Interviewer: The target is FlgD, the flagellar basal-body rod modification protein from Carboxydocella, or possibly one domain of it.

Its sequence is: MTISKVQQTTNQGGVAPKANNKDLGKDAFLQLLTTQLRYQDPLRPMEDKDFIAQLAQFSSLEQMQNLNLNVNLLRGTELLGKTVKAKLTDEKGQERVISGLVTAAQKVDGQVKLTVNDQVVSIEQILEVSL

The starting 70-residue minibinder is: SAAEDDEDIIVRANDSSGREEVREEVREAAEEYIEDLEPIVEVLEESGNDELLEEFQKKLEDLEAFLDDD

Structure prediction before any mutation:
Amino acid sequence: MTISKVQQTTNQGGVAPKANNKDLGKDAFLQLLTTQLRYQDPLRPMEDKDFIAQLAQFSSLEQMQNLNLNVNLLRGTELLGKTVKAKLTDEKGQERVISGLVTAAQKVDGQVKLTVNDQVVSIEQILEVSL
Amino acid sequence: SAAEDDEDIIVRANDSSGREEVREEVREAAEEYIEDLEPIVEVLEESGNDELLEEFQKKLEDLEAFLDDD
């Protein structure tokens, strides 16, 4: 048997589920259901209804966040060319307000950023939009 | 321009077509969300969890209304 190191293969042969950054959509949901049937101990502290509910809410949350991200990017593009006021927090934790023209909107790291007077702010820091 | 749709999407003020491209991405994201919700609703119908089923059916209705109302 070429697998004479069987006691050590449980870690190598068992491909531990990696936390991939893949989408947690319907395929992942079905895969988790199948895993639940195989690994009764890790997934059996709760009834199937509770587990399905948690998976459904998790998947829905991820897709809602994706949609919200794209909606916020669209809102950011509507601000292009307009003057806005934005709140910034400096390194000392002090807040200040800047005002300036929005020259770019971008989607970065799960957030929408706007460029206002060469400074990057989150769209959530916008306080006011002027004509 | 040759936009890559991964994570580095940027739209500048002088890009007259950029907003329309983002609007299309919003529509596509909402349609993808609906496609992911439909099999979840089917599983919830089979599981008999009526409270959660009703919650997710409302999410579907809200998304469809969002796409219609724009």

What is the site like?

Designer: The binder's strand pairs with the target backbone at T103, A105 and K107, while its two helices cover a largely nonpolar helical surface, including target residues from I52 to T77. All structures and outcomes here are computed predictions, untested by experiment.

Interviewer: Each step is compared with the reference, the best binder so far. How do the replacements R12->Q and L37->P fare?

Designer: They rank far worse. Strand residue R12 and first-helix residue L37 only graze the target, yet the variant cannot be placed reliably. Proline may disrupt the helix, though neither replacement is isolated.

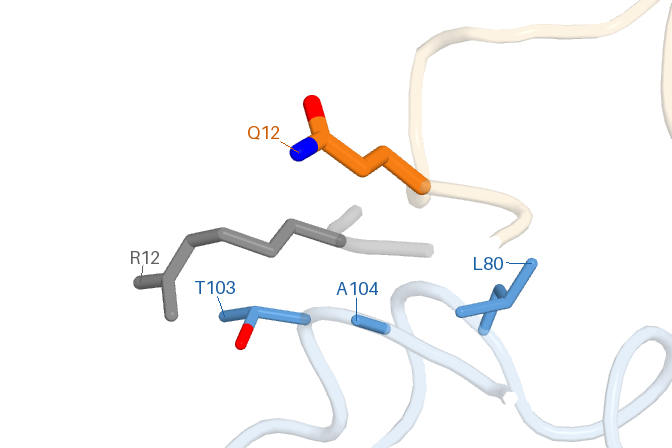
R12->Q near target L80, T103 and A104, with the old side chain gray, the new one orange and target residues blue. Dashes in these pictures mark polar contacts in a single prediction; some don't hold up in repeat predictions, and the text doesn't count them.

Interviewer: And P39->A, in the first helix?

Designer: It ranks better and becomes the reference. Proline has no lasting contact, whereas alanine brushes target L30 in a shifted pose. A more regular helix is a plausible reason.

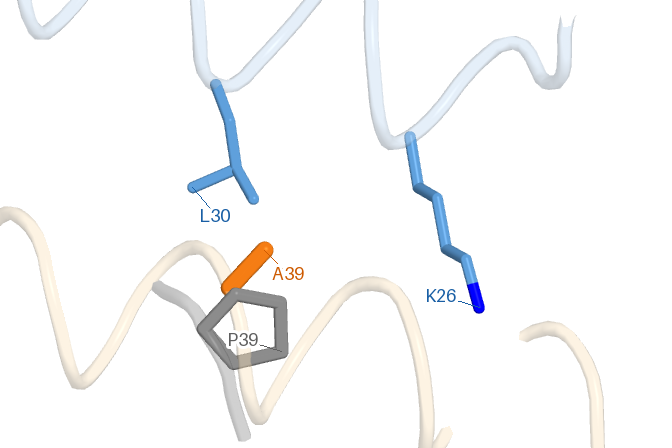
P39->A near target K26 and L30.

Interviewer: What about D5->E with E46->G?

Designer: The ranking hardly moves, so neither is kept. Loop position 5 stays free of steady contacts, while glycine gives up a faint touch on target L37 and the pose changes.

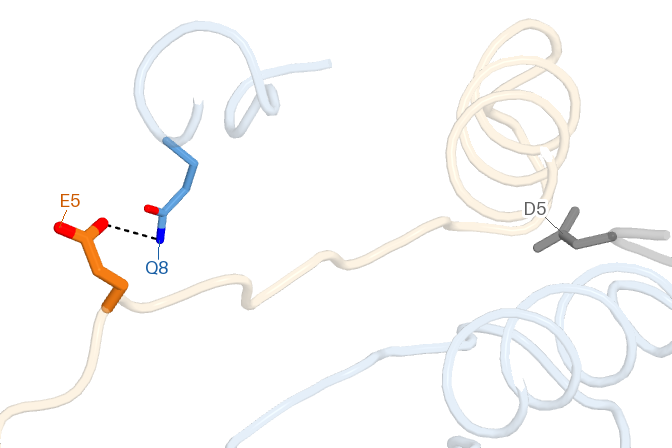
D5->E near target Q8, with the old binder overlaid on the new pose.

Interviewer: What does Y33->Q do?

Designer: It is predicted to weaken binding greatly. From the first helix, tyrosine hydrogen-bonds to target S60 and lies against Q63 and M64. Glutamine yields no dependable pose, suggesting that the ring matters.

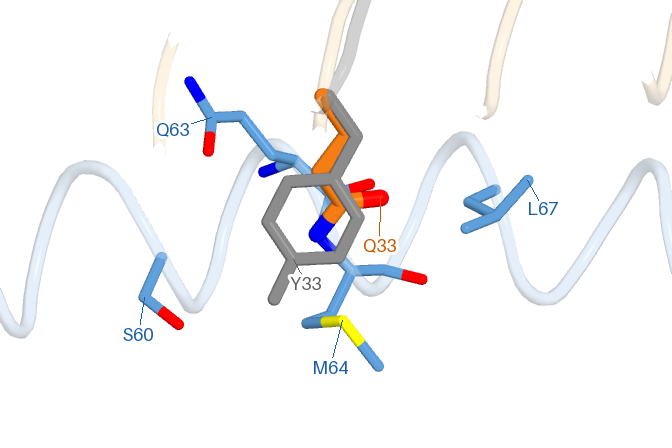
Y33->Q near target S60, Q63, M64 and L67.

Interviewer: And L63->Y, in the second helix?

Designer: It comes out behind in the prediction. The binder shifts, tyrosine meets target L67 more fully than leucine does, and binder R19 reaches target L80. These gains don't explain the decline.

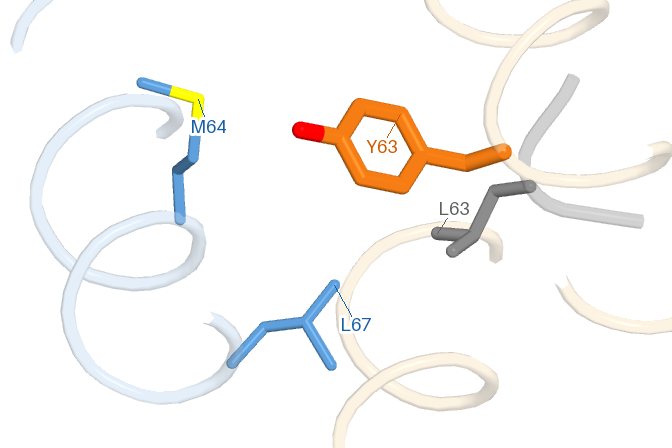
L63->Y near target M64 and L67.

Interviewer: How about D6->N with A29->S?

Designer: The pair is predicted to strengthen binding, and both join the reference. In the first helix, serine retains alanine's contact with target L67 and adds a hydrogen bond to N70. Loop residue N6 grazes target N66. In the shifted pose, binder E42 and E46 form salt bridges with target R38, though binder D36 nears the like-charged target D27. The new bonds may help, but neither replacement can take sole credit.

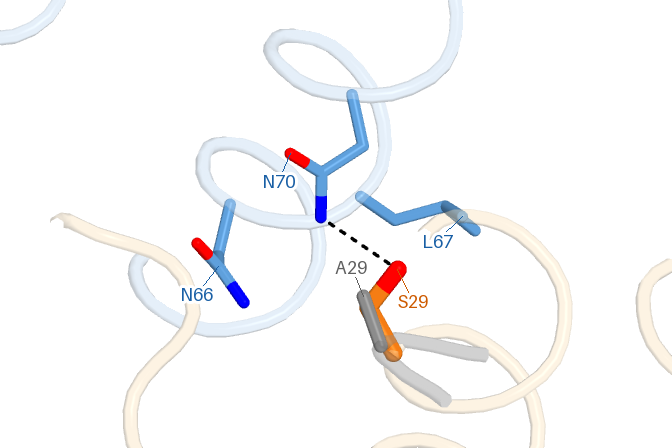
A29->S near target N66, L67 and N70.

Interviewer: What happens with D5->P?

Designer: It ranks about level and is dropped. The loop loses a backbone hydrogen bond to target K107, apparently a dispensable one, while binder V43 meets target L33.

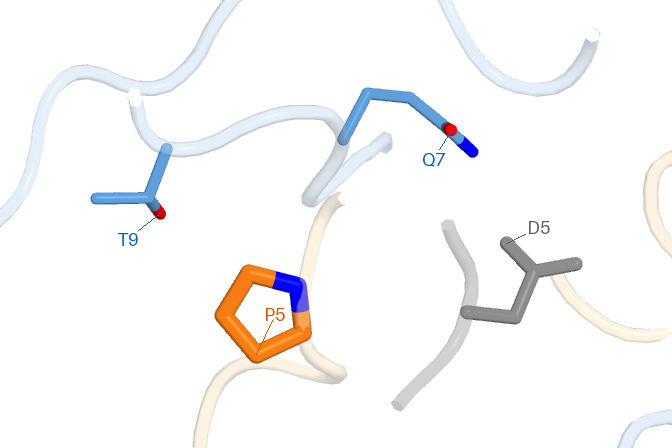
D5->P near target Q7 and T9, with the old binder overlaid on the new pose.

Interviewer: And V26->I, in the first helix?

Designer: It is predicted to bind worse. Both side chains nestle against target N70, V71 and L74, but contacts change farther along the helix. The extra bulk may alter how the helix sits.

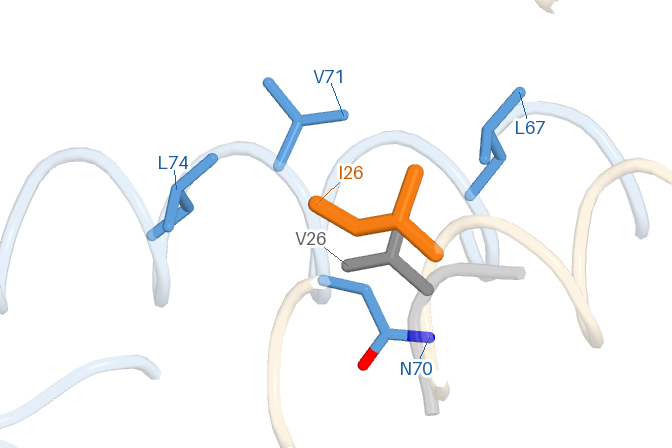
V26->I near target L67, N70, V71 and L74.

Interviewer: What of D5->L with A39->N?

Designer: They roughly tie with the reference, which stays. Leucine loses the loop's hydrogen bond to target K107, and position 39 has no steady partner before or after.

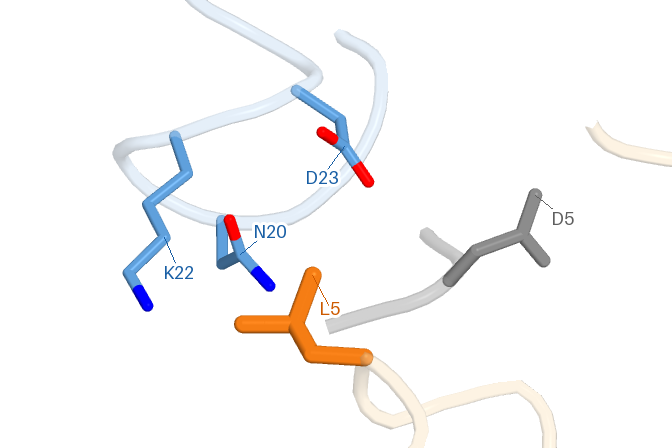
D5->L near target N20, K22 and D23, with the old binder overlaid on the new pose.

Interviewer: How does V26->T compare?

Designer: It ranks worse. Threonine hydrogen-bonds to the backbone of target N70 but loses L74, and binder S29 leaves target L67. Together with isoleucine, this suggests that the spot prefers both valine's size and its nonpolar surface.

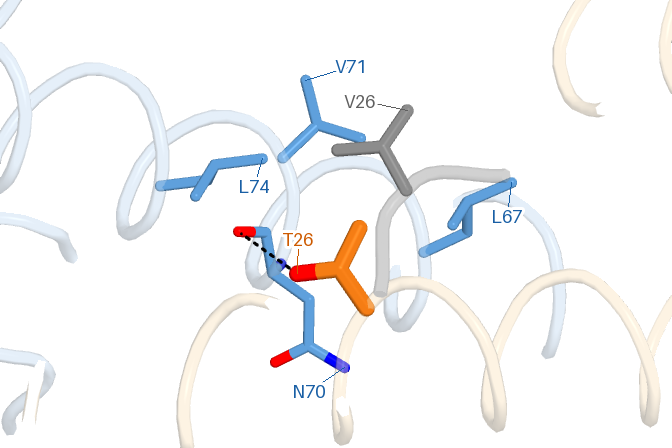
V26->T near target L67, N70, V71 and L74.

Interviewer: And E4->D, in the loop?

Designer: The prediction is essentially unchanged, and the reference stands. Glutamate rests against target N21, close to the negative D23, while the shorter aspartate engages neither. Lost contact and relieved repulsion might cancel.

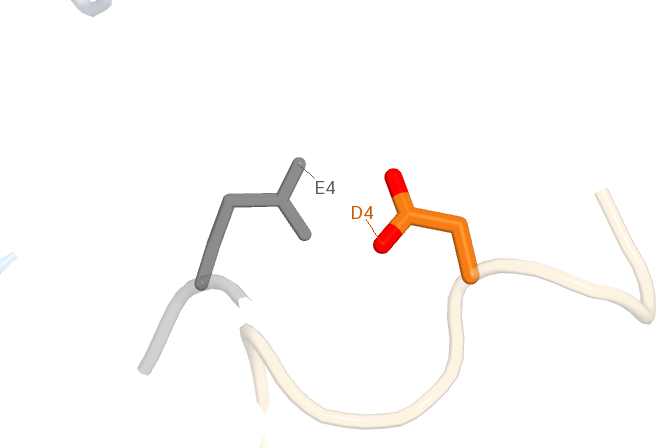
E4->D, with the old binder overlaid on the new pose and no target residue close enough to draw.

Interviewer: What about V26->S with F56->K?

Designer: They come out far behind in the prediction, with no trustworthy pose. In the reference, valine fits against target N70, V71 and L74, and the second helix's phenylalanine against Q57 and S60. Losing either hydrophobic side chain could be responsible.

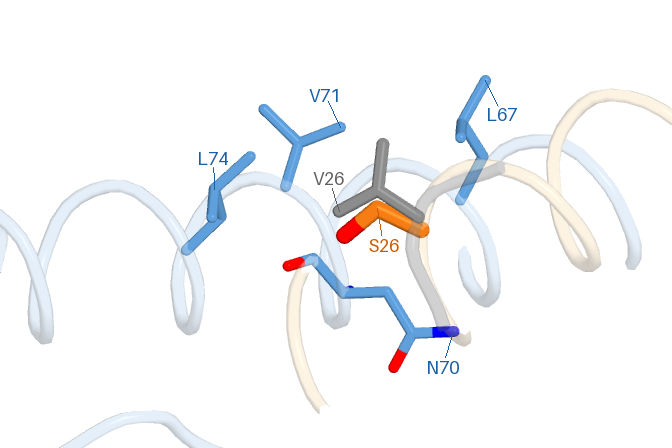
V26->S near target L67, N70, V71 and L74.

Interviewer: And L37->F with E42->D?

Designer: These rank far worse, leaving the binder's placement uncertain. Shortening E42 could break its salt bridge with target R38, and phenylalanine could crowd a spot where leucine just skims target S60. The effects can't be separated.

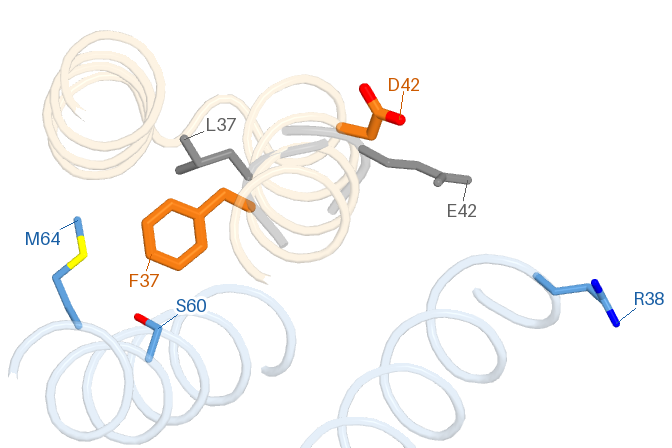
E42->D and L37->F near target R38, S60 and M64.

Interviewer: How do L37->S and E46->Q fare?

Designer: They are predicted to bind far worse. Serine loses the light touch on target S60, and glutamine loses the salt bridge to target R38. Every step changing binder L37 fares badly, so it may support the binder's fold, but it never changes alone.

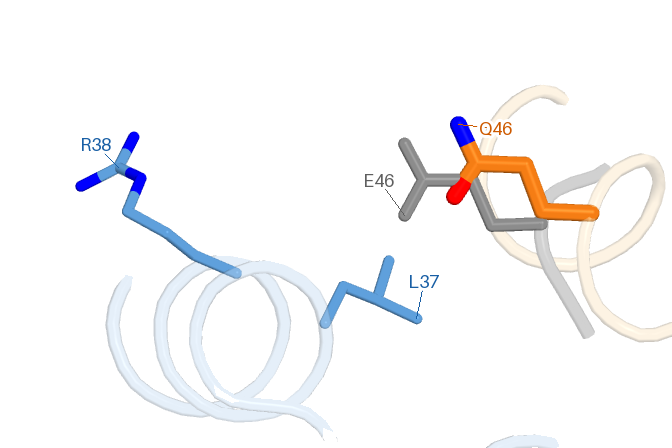
E46->Q near target L37 and R38.

Interviewer: What does Y33->L give?

Designer: A design that ranks far worse. Leucine still meets target Q63 and M64 but loses S60, hydrogen bond included. The pose moves, and binder D36 releases target Q63. Hydrophobicity alone seems insufficient here.

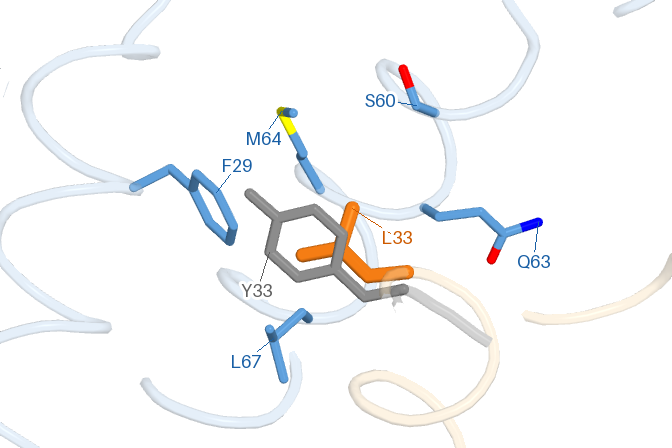
Y33->L near target S60, Q63 and M64, with the old binder overlaid on the new pose.

Interviewer: And D5->E by itself?

Designer: It ranks much the same and isn't retained. The loop trades its hydrogen bond to target K107 for contact with K22, again suggesting a tolerant position.

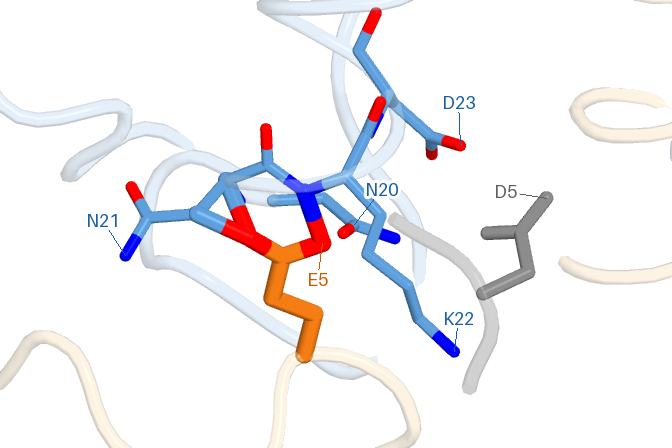
D5->E near target N20, N21, K22 and D23, with the old binder overlaid on the new pose.

Interviewer: How about E32->P?

Designer: Binding is predicted to weaken sharply. Proline makes fuller contact with target Q63 than glutamate, but the binder moves, and its Y33 loses both the hydrogen bond to target S60 and contact with Q63. Lacking a backbone amide hydrogen, proline probably distorts the first helix.

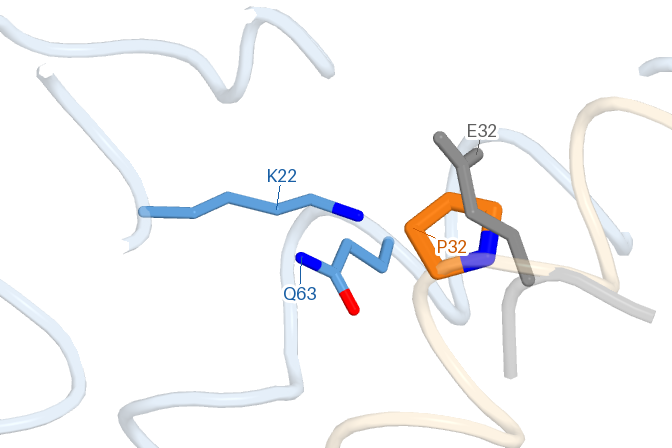
E32->P near target K22 and Q63, with the old binder overlaid on the new pose.

Interviewer: And F56->Y?

Designer: It comes out about even, so phenylalanine stays. Tyrosine sits more loosely against target Q57 and S60 and grazes A56. Keeping an aromatic ring may be enough.

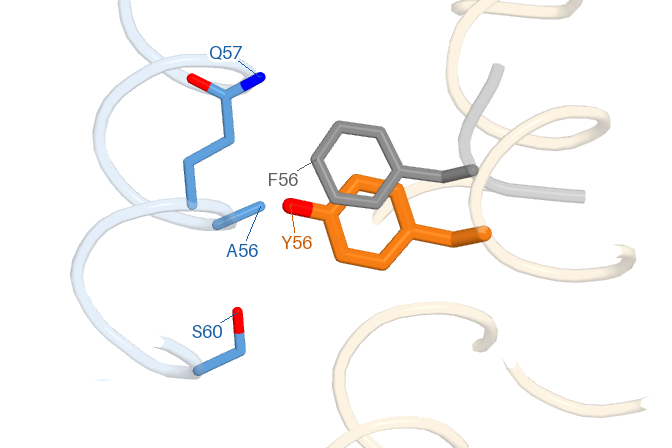
F56->Y near target A56, Q57 and S60.

Interviewer: What happens with D36->L, in the first helix?

Designer: It comes out ahead in the prediction and becomes the reference. Aspartate hydrogen-bonds to target Q63 but lies near the negative D27. Leucine instead settles against target K26, F29, S59 and Q63, and binder I40 also reaches target F29. Removing repulsion and covering nonpolar surface apparently outweigh losing that hydrogen bond and the salt bridges to target R38.

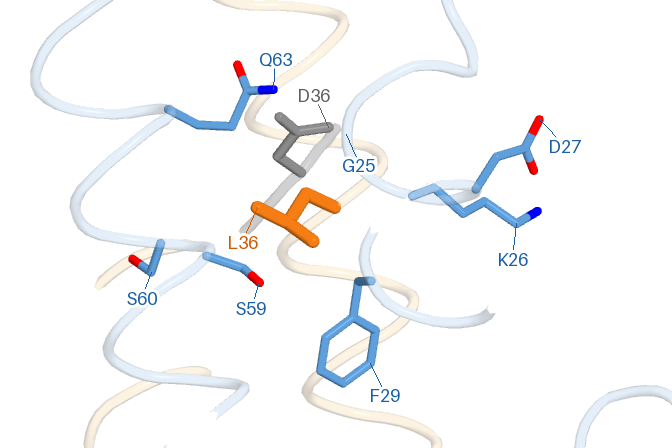
D36->L near target K26, D27, F29, S59 and Q63.

Interviewer: Which design is best overall?

Designer: The one carrying D6->N, A29->S, D36->L and P39->A. It ranks far better than the start, with a confidently predicted interface.

Its sequence is: SAAEDNEDIIVRANDSSGREEVREEVRESAEEYIELLEAIVEVLEESGNDELLEEFQKKLEDLEAFLDDD

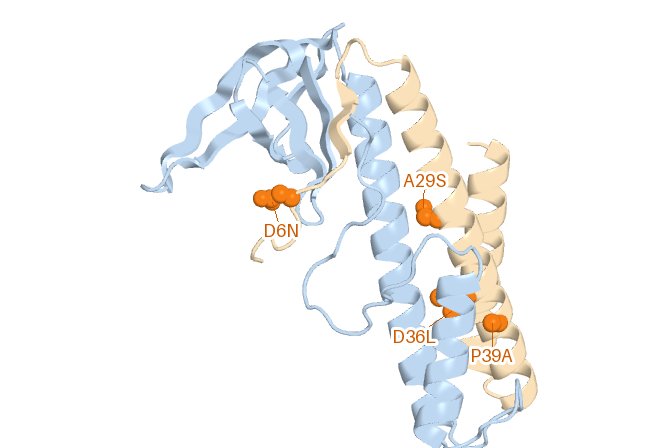
The final complex, with the target pale blue, the binder pale orange and side chains that differ from the start as orange spheres.

Interviewer: So what does this target want from a binder?

Designer: The predictions favor an unbroken first helix with closely fitted side chains: valine at 26 against target V71 and L74, tyrosine at 33 bonding to target S60, and leucine at 36 against target F29. They also favor alanine over proline at 39, and serine at 29 together with asparagine at 6.

Binder I9, V11 and A13 supply the strand pairing, while I40 and V43 extend the nonpolar face, though no step varies them. Position 56 accepts either phenylalanine or tyrosine, and changes at loop positions 4 and 5 matter little.

The predictions argue against proline in the first helix, a larger or polar residue at 26, losing the tyrosine at 33, an acid at 36 and tyrosine at 63. More tentatively, they favor leaving binder L37 alone, even though it makes little contact with the target.